The target is the RamA protein of Enterobacterales.

Target sequence: MKKEIIDDLITWINSDLTRPLKIKDVARKAGYSKWHLQRVFYNITNQKLGNYIRERRLAQAANDLKCTDDRIIDISMKYGYDSQQSFSRVFVRRYQITPLSYRRMGRTANNQCINAHNV

Starting binder sequence: DEEVEEVLAEIDEEEIEQLSEPSEVIMDYASNRVEEMIANGEEPSREGRAVYKMMKRVENIFDNSDDDEEYDRSFNQLERLMKKFVLVLRQ

The predicted pose of the binder on its target:
């Protein structure tokens, strides 16, 4: 029961990581109060909800860096960061290099994505 | 916040542990009661104001911070405040 609700929430979160995902939005989707949701999520998944969302957004942003020509500021705003500086700080903490460096490395590696601009 | 800390310091842990309802039920009730008071222009009690202030702090930490330990501490404090508030309401 609770597991099915959390699994549906995870699917919904991942279906569009660019939508507003504040505590009130996520709680409304899950049908839990704002105050209970993080506890339920942790009990089911062994992960903190806020961290889960941030990690998923960062992973998708990293994919956008490699697979699109979108400006870094536009990618940062797309995933809900207030500024490119805030995005870069969180990105460097997770990936240990800047978003620009990550993009450049992805463009020279064998693991290229299909880029719409290259089609 | 001085008001929040004063109310927290007054909480009798054994007393709030006597509440039989699940924490989620208590927290939902307390949250709805405080927001209803404010929406109606009603002045909350000292305990109710502390709950409201802490509710906003916990929401802000989730929305704007990546500090999971701060979130956990603030959430635990909110739970304690809400239990105290409910006990006061029942008197």
């Amino acid at each position: 029961m609770k597991k099915e609700i959390i699994d549906d929430l995870i699917t919904w979160i991942n279906s569009d990581l660019t939508r507003p995902l504040k505590i009130k939005d996520v709680a409304r989707k899950a049908g839990y109060s704002k105050w209970h949701l993080q506890r339920v999520f942790y009990n089911i998944t062994n992960q903190k909800l806020g961290n889960y969302i941030r990690e998923r957004r960062l992973a998708q942003a990293a994919n956008d860096l490699k697979c699109t020509d979108d400006r870094i500021i536009d990618i940062s705003m797309k995933y809900g960061y207030d500024s490119q500086q805030s995005f870069s700080r969180v990105f460097v903490r997770r990936y240990q290099i800047t978003p620009l460096s990550y993009r450049r490395m992805g463009r020279t590696a064998n693991n290229q994505c299909i880029n719409a601009h290259n089609v | 916040d001085e008001e929040v800390e004063e109310v927290l310091a007054e909480i009798d842990e054994e007393e709030i542990e006597q509440l039989s309802e699940p924490s989620e039920v208590i927290m939902d009730y307390a949250s709805n009661r405080v927001e209803e008071m404010i929406a109606n222009g009603e002045e909350p009690s000292r305990e109710g104001r502390a709950v409201y202030k802490m509710m906003k702090r916990v929401e802000n930490i989730f929305d704007n911070s990546d500090d999971d330990e701060e979130y956990d501490r603030s959430f635990n404090q909110l739970e304690r405040l809400m239990k105290k508030f409910v006990l006061v309401l029942r008197q």

All structures and binding outcomes here are predictions, with no measurements behind them.

## Step 1: Glu35 and Glu79

Problem: Binder Glu35 and Glu79 form salt bridges with target Lys34 and Arg39, respectively. What happens when p.Glu35Gln/p.Glu79Asn replaces them with neutral amides?

Solution: Predicted binding is about the same, and the starting design remains the baseline. The amides only graze target Trp35 and Arg39, suggesting that the lost bridges contribute little here.

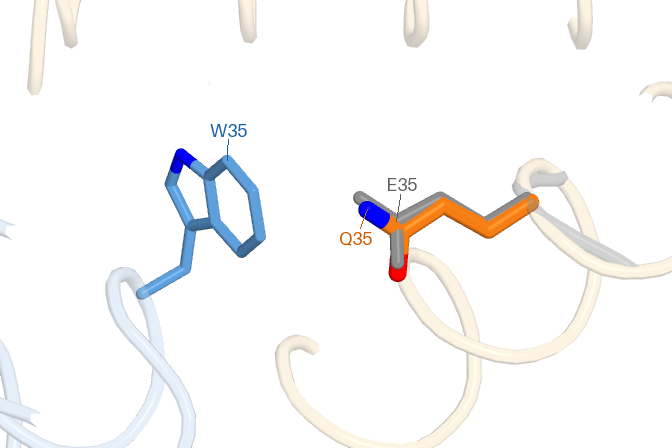
The mutation p.Glu35Gln beside target Trp35, with the superimposed old side chain gray, the new one orange and the target blue. Dashes in these pictures mark polar contacts in a single prediction; the text follows the consensus of the predictions, so the two can differ.

## Step 2: Phe62 and Asp63

Problem: In binder helix 4, Phe62 rests against target Lys22, Ile23, Leu49 and Gly50. Its neighbor Asp63 touches target Lys22 and hydrogen-bonds to the Ile23 backbone. How does p.Phe62Tyr/p.Asp63Tyr fare?

Solution: The modelled interface deteriorates, so the pair is dropped. Binder Tyr62 gains hydrogen bonds with target Leu21 and Arg54 but leaves Leu49, while binder Tyr63 loses the bond to Ile23. Either mutation could be responsible.

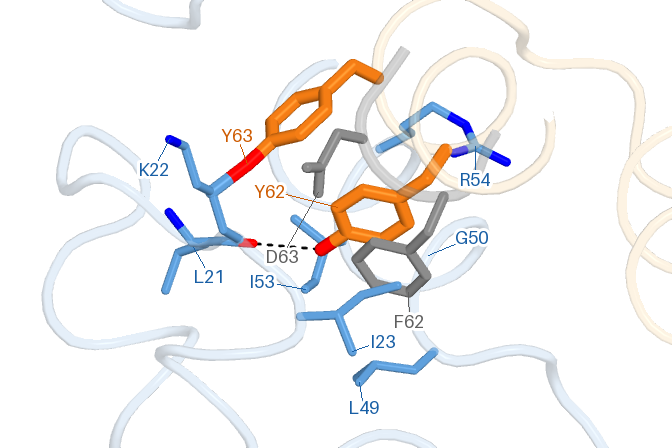
The pair p.Phe62Tyr/p.Asp63Tyr among target Leu21, Lys22, Ile23, Leu49 and Arg54.

## Step 3: Val4 and Asp63

Problem: Binder Val4, in helix 1, has no lasting target contact, while Asp63 bonds to the target backbone. What follows from lengthening each with p.Val4Ile/p.Asp63Glu?

Solution: Predicted binding is weaker, and the baseline stands. Binder Glu63 forms a salt bridge with target Lys22, but the backbone bond disappears and the binder shifts. Reach may matter more than charge, although the mutations are not separated.

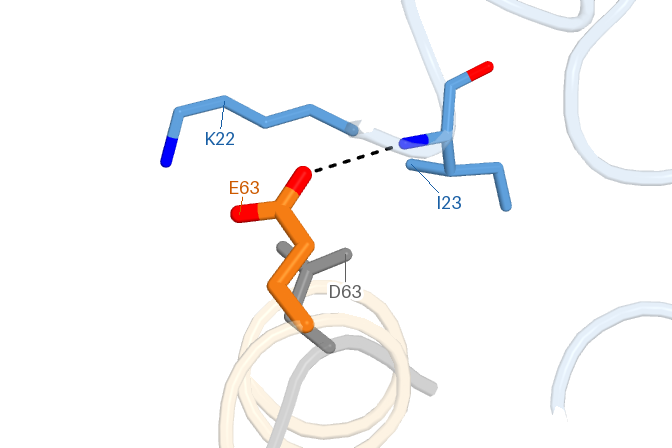
The mutation p.Asp63Glu beside target Lys22 and Ile23.

## Step 4: Asp72

Problem: Asp72, in binder helix 5, makes a salt bridge with target Lys48. What does the extra methylene of p.Asp72Glu do?

Solution: Predicted binding hardly changes, so Asp72 stays. The glutamate lies against target Lys48 and Asn51 and hydrogen-bonds to the latter, perhaps offsetting the lost bridge.

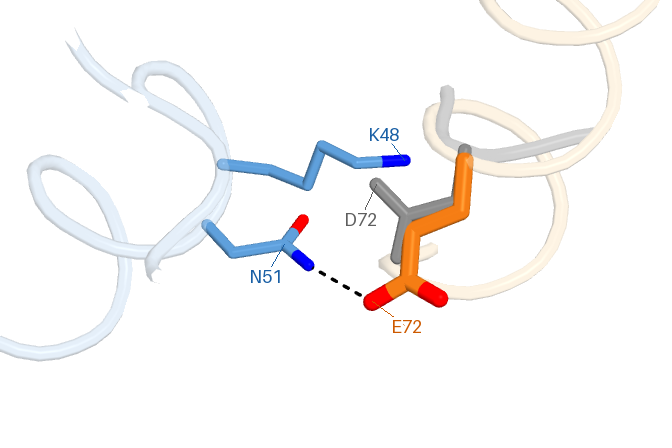
An overlay of p.Asp72Glu with target Lys48 and Asn51.

## Step 5: Met55 and Asp63

Problem: Met55, in binder helix 4, leans on target Trp35, and binder Asp63 engages target Lys22 and Ile23. What comes of p.Met55Lys/p.Asp63Tyr?

Solution: The pair is predicted to impair binding severely and is discarded. No reliable bound arrangement emerges. Adding a charge near Trp35 and removing the aspartate are both plausible causes.

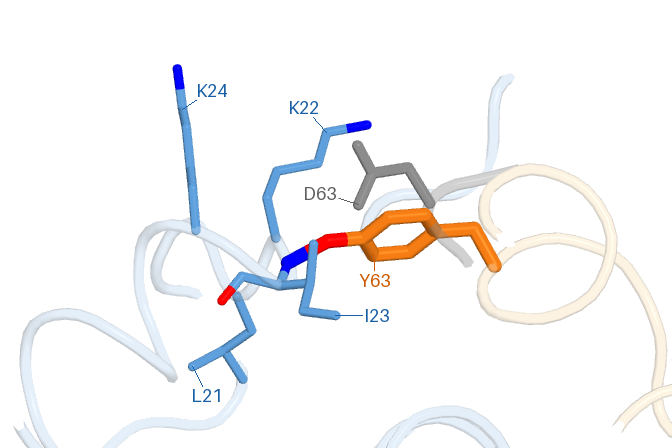
The mutation p.Asp63Tyr near target Leu21 through Lys24.

## Step 6: Phe62

Problem: Binder Phe62 sits against target Lys22, Ile23, Leu49 and Gly50. How does this patch receive p.Phe62Arg?

Solution: Predicted binding is far weaker, and Phe62 is retained. The variant cannot be placed with confidence, probably because a flexible cation poorly replaces a ring on a largely nonpolar patch bordered by positive charges.

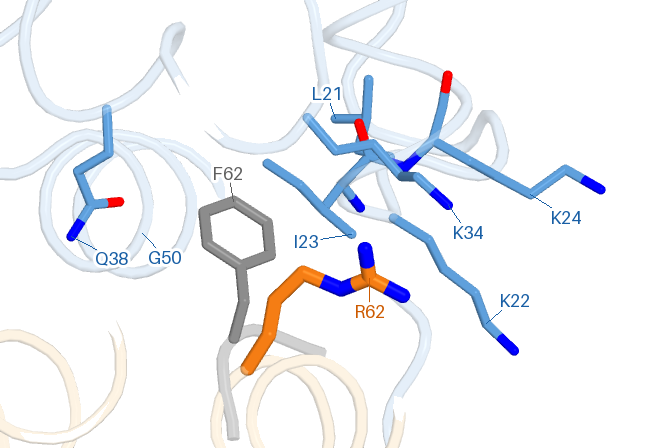
The mutation p.Phe62Arg, laid onto the baseline pose, near target Lys22, Ile23 and Gly50.

## Step 7: Asp63 and Leu78

Problem: Binder Asp63 bonds to target Ile23, and Leu78, in binder helix 5, touches target Trp35. What do the large rings of p.Asp63Tyr/p.Leu78Trp bring?

Solution: The modelled interface deteriorates sharply, and neither is kept. The placement is too uncertain to read contacts; crowding at Trp35 might compound the loss of the aspartate.

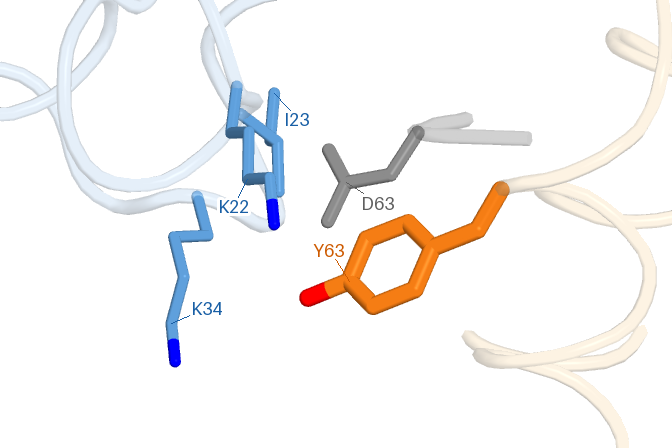
The mutation p.Asp63Tyr, laid onto the baseline pose, with target Lys22, Ile23 and Lys34.

## Step 8: Asp63

Problem: Binder Asp63 offers a carboxylate to the backbone of target Ile23. What if p.Asp63Met alone makes this side chain nonpolar?

Solution: The mutation is predicted to impair binding and is set aside. Methionine contacts target Leu21 and Lys22 but makes no backbone bond, and the added packing apparently fails to compensate.

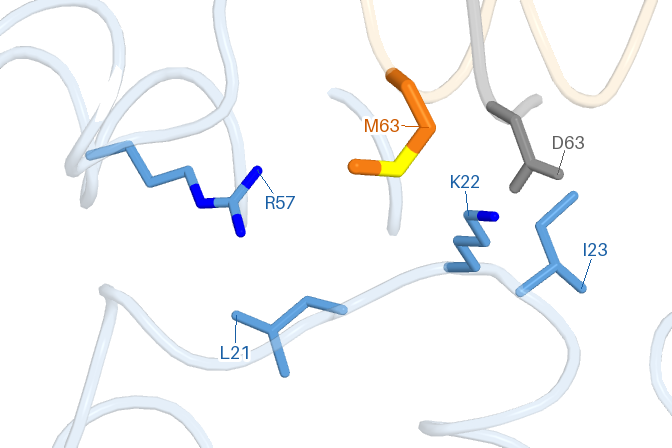
The mutation p.Asp63Met among target Leu21, Lys22, Ile23 and Arg57.

## Step 9: Asp28 and Ser65

Problem: Asp28, in binder helix 3, hydrogen-bonds to target Ser33, and the backbone of binder loop residue Ser65 bonds to target Arg54. Where does p.Asp28Tyr/p.Ser65Val lead?

Solution: Predicted binding stays level, leaving the baseline in place. Binder Tyr28 meets target His36, and the valine only brushes Arg54. The binder moves, gaining hydrogen bonds to target Lys2 and Asn43 while shedding contacts at Lys34 and Trp35, seemingly an even trade.

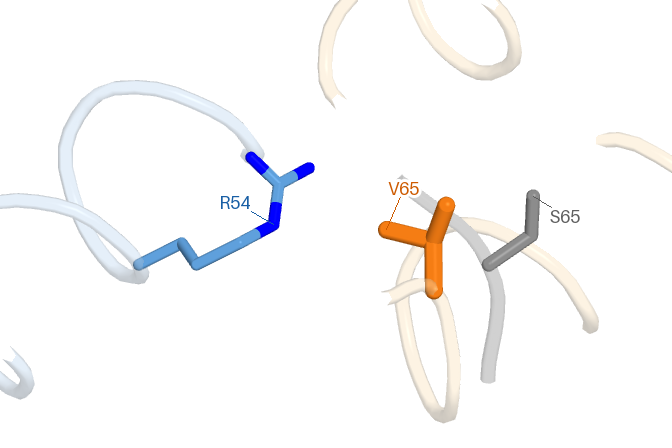
The mutation p.Ser65Val beside target Arg54.

## Step 10: Asp63 and Asp68

Problem: Binder Asp63 bonds to target Ile23, while Asp68, in binder helix 5, touches target Lys48 and pairs with Arg54. What is the effect of p.Asp63Phe/p.Asp68Pro?

Solution: Predicted binding is much weaker, and the baseline holds. No dependable complex emerges. Removing acids that face a basic surface may hurt, as may proline's constraint on the backbone.

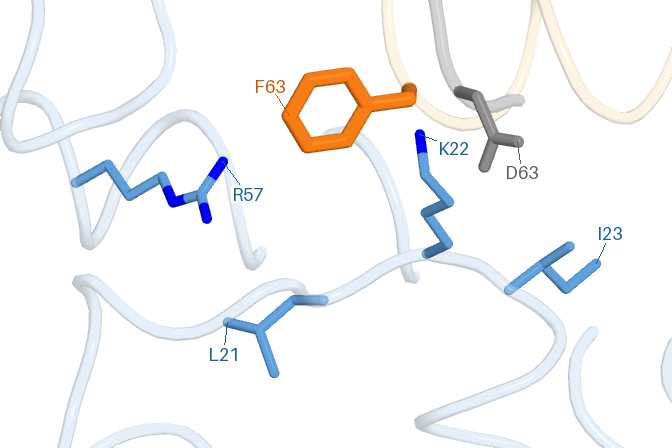
The mutation p.Asp63Phe near target Leu21, Lys22, Ile23 and Arg57.

## Step 11: Asp63 on its own

Problem: What does p.Asp63Phe do by itself, replacing only the binder's contact with target Lys22 and Ile23?

Solution: It is predicted to impair binding greatly and is rejected. The binder again lacks a trustworthy placement, so a loss this large needs no proline. A rigid ring probably fits poorly where a small hydrogen-bond acceptor sits.

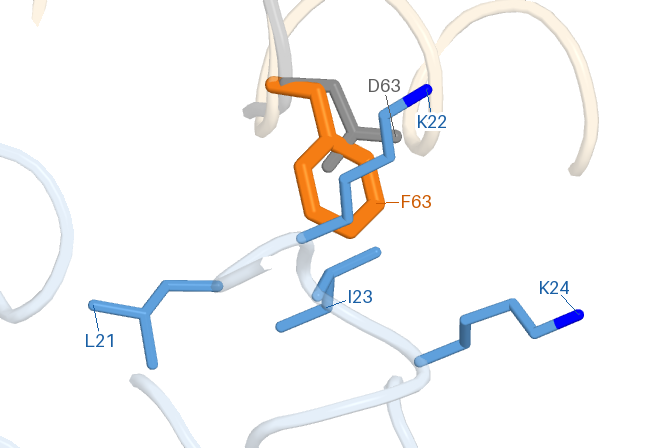
The mutation p.Asp63Phe, laid onto the baseline pose, beside target Leu21 through Lys24.

## Step 12: Tyr71

Problem: Tyr71, in binder helix 5, lies against target Gln38. How does the design respond to p.Tyr71Pro?

Solution: The modelled interface deteriorates, so Tyr71 stays. The binder repositions, with proline touching target Lys48 instead. Proline lacks both the ring's reach and a backbone amide hydrogen to support the helix, and either could matter.

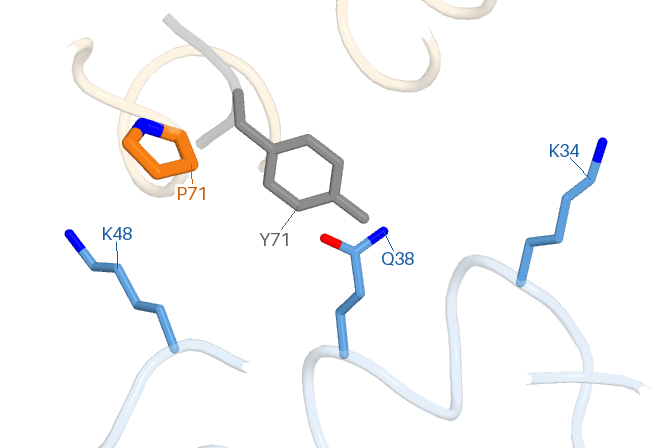
The mutation p.Tyr71Pro with target Lys34, Gln38 and Lys48.

## Step 13: Ser31 and Asp63

Problem: Ser31, in binder helix 3, touches and hydrogen-bonds to target Trp35, while binder Asp63 bonds to target Ile23. What results from the more hydrophobic p.Ser31Ile/p.Asp63Trp?

Solution: Predicted binding is far weaker, and both mutations are dropped. The contacts cannot be trusted, but the earlier phenylalanine result makes the ring at binder position 63 the likelier cause.

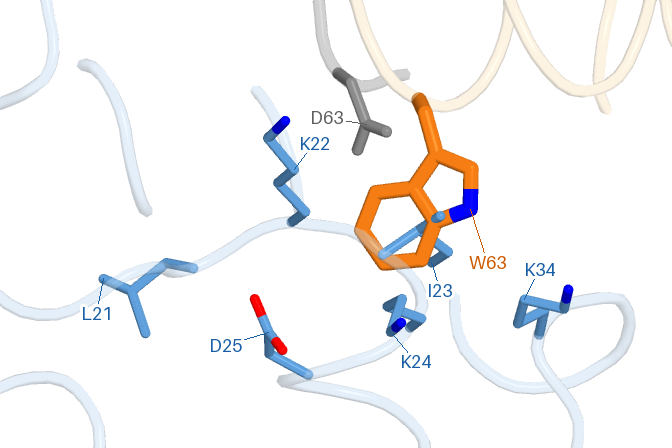
The mutation p.Asp63Trp, laid onto the baseline pose, near target Leu21 through Asp25 and Lys34.

## Step 14: Met82

Problem: Met82, in binder helix 5, rests on target Trp35. What happens when p.Met82Arg puts a charge there?

Solution: Predicted binding is stronger, and this variant becomes the baseline. The arginine only skims target Trp35 and Arg39, but the binder settles differently. Its Phe62 reaches target Ile53, its Asp63 backbone bonds to target Lys22, and its Asp66 bonds to target Ser86, while helix 3 gives up contacts with target Ser33 and Trp35. The gain probably comes from this rearrangement.

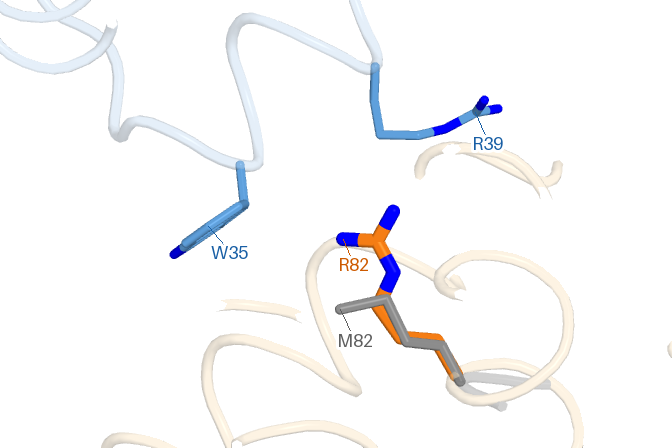
An overlay of p.Met82Arg with target Trp35 and Arg39.

## Step 15: Val25 and Arg82

Problem: Val25, in binder helix 3, has no persistent target contact, and binder Arg82 skims target Trp35 and Arg39. How does p.Val25Glu/p.Arg82Leu compare?

Solution: The modelled interface improves, and both mutations enter the baseline. Binder Glu25 finds no steady partner and Leu82 scarcely meets target Trp35, so contacts do not explain the gain. A more negative binder may suit this basic surface, but neither mutation can be credited alone.

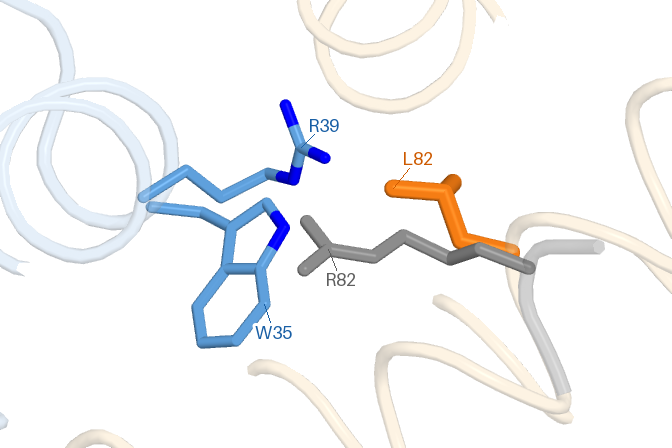
The mutation p.Arg82Leu beside target Trp35 and Arg39.

## Step 16: Ser31

Problem: Binder Ser31 now only grazes target Trp35. What does the added methyl of p.Ser31Thr do?

Solution: Predicted binding is essentially unchanged, and serine stays. Threonine touches Trp35 just as lightly, suggesting that this position is now peripheral.

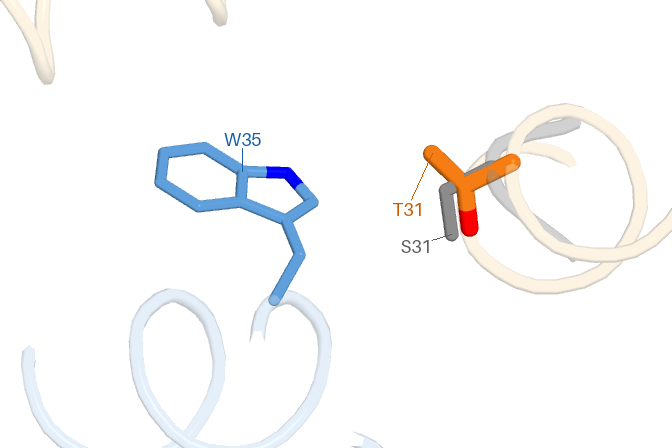
The mutation p.Ser31Thr beside target Trp35.

## Step 17: Met55 and Phe75

Problem: Binder Met55 now lacks a steady target contact, whereas Phe75, in binder helix 5, nestles among target Trp35, Gln38, Tyr42 and Lys48. What follows from shrinking both with p.Met55Ala/p.Phe75Thr?

Solution: The pair is predicted to impair binding and is not adopted. Binder Thr75 keeps target Trp35 and hydrogen-bonds to Lys48 but loses Gln38 and Tyr42. Reduced packing is a possible cause, though the alanine may also contribute.

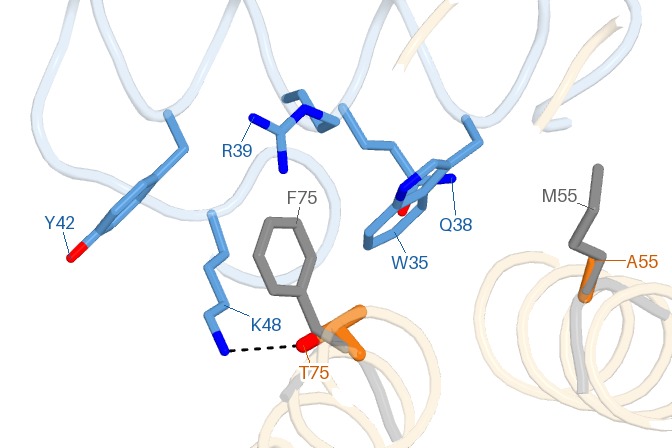
The pair p.Met55Ala/p.Phe75Thr with target Trp35, Gln38, Arg39, Tyr42 and Lys48.

## Step 18: Met55

Problem: With Phe75 intact, what does p.Met55Ala do at a binder position with no steady target partner?

Solution: Predicted binding is weaker, so Met55 remains. Alanine actually gains contact with target Trp35, which does not explain the loss; methionine may support the binder's own fold. The previous result therefore cannot be assigned to Thr75 alone.

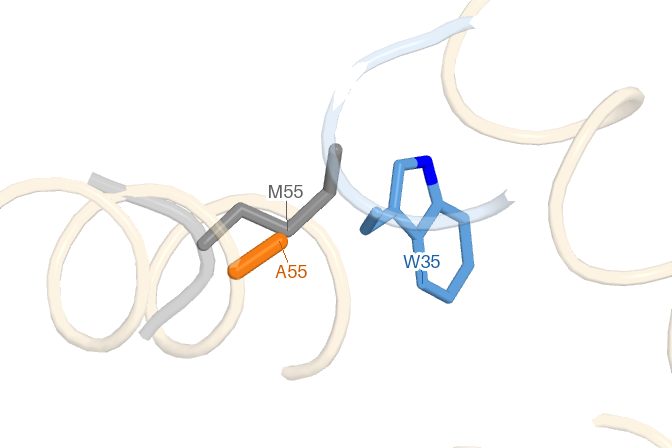
The mutation p.Met55Ala beside target Trp35.

## What the predictions favor

The best design comes from step 15. It differs from the start by p.Val25Glu/p.Met82Leu, with far stronger predicted binding and a confidently modelled interface.

Final binder sequence: DEEVEEVLAEIDEEEIEQLSEPSEEIMDYASNRVEEMIANGEEPSREGRAVYKMMKRVENIFDNSDDDEEYDRSFNQLERLLKKFVLVLRQ

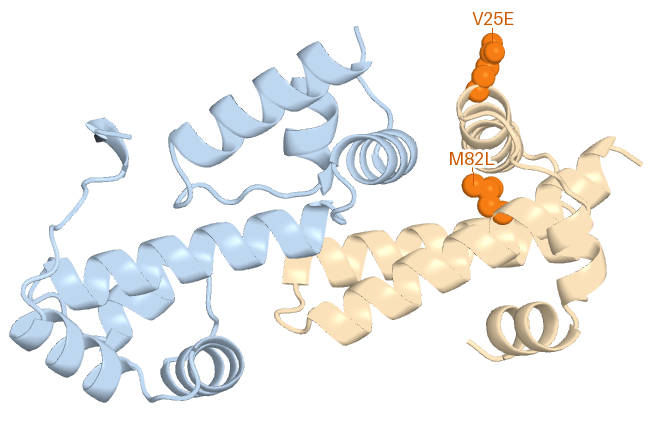
The final complex, with the target pale blue, the binder pale orange and the side chains changed from the start as orange spheres.

The predictions most clearly favor a nonpolar ring at binder position 62, against target Ile23, Leu49, Gly50 and Ile53, and a short aspartate at 63, bonded to the target's Ile23 backbone. Every variant replacing that aspartate fares worse. Binder Tyr71 and Phe75 spread aromatic contact around target Gln38 and Lys48, although Phe75 is never tested alone, and binder Val58, Phe75 and Leu78 cover target Trp35.

Around this center, binder Glu59, Asp66, Asp68, Asp72 and Glu79 pair with target Lys34, Arg89, Arg54, Lys48 and Arg39, respectively, though not every salt bridge appears necessary. On the binder, the predictions favor keeping Met55 and combining Glu25 with Leu82, while avoiding arginine at 62, proline at 71 and longer or aromatic side chains at 63.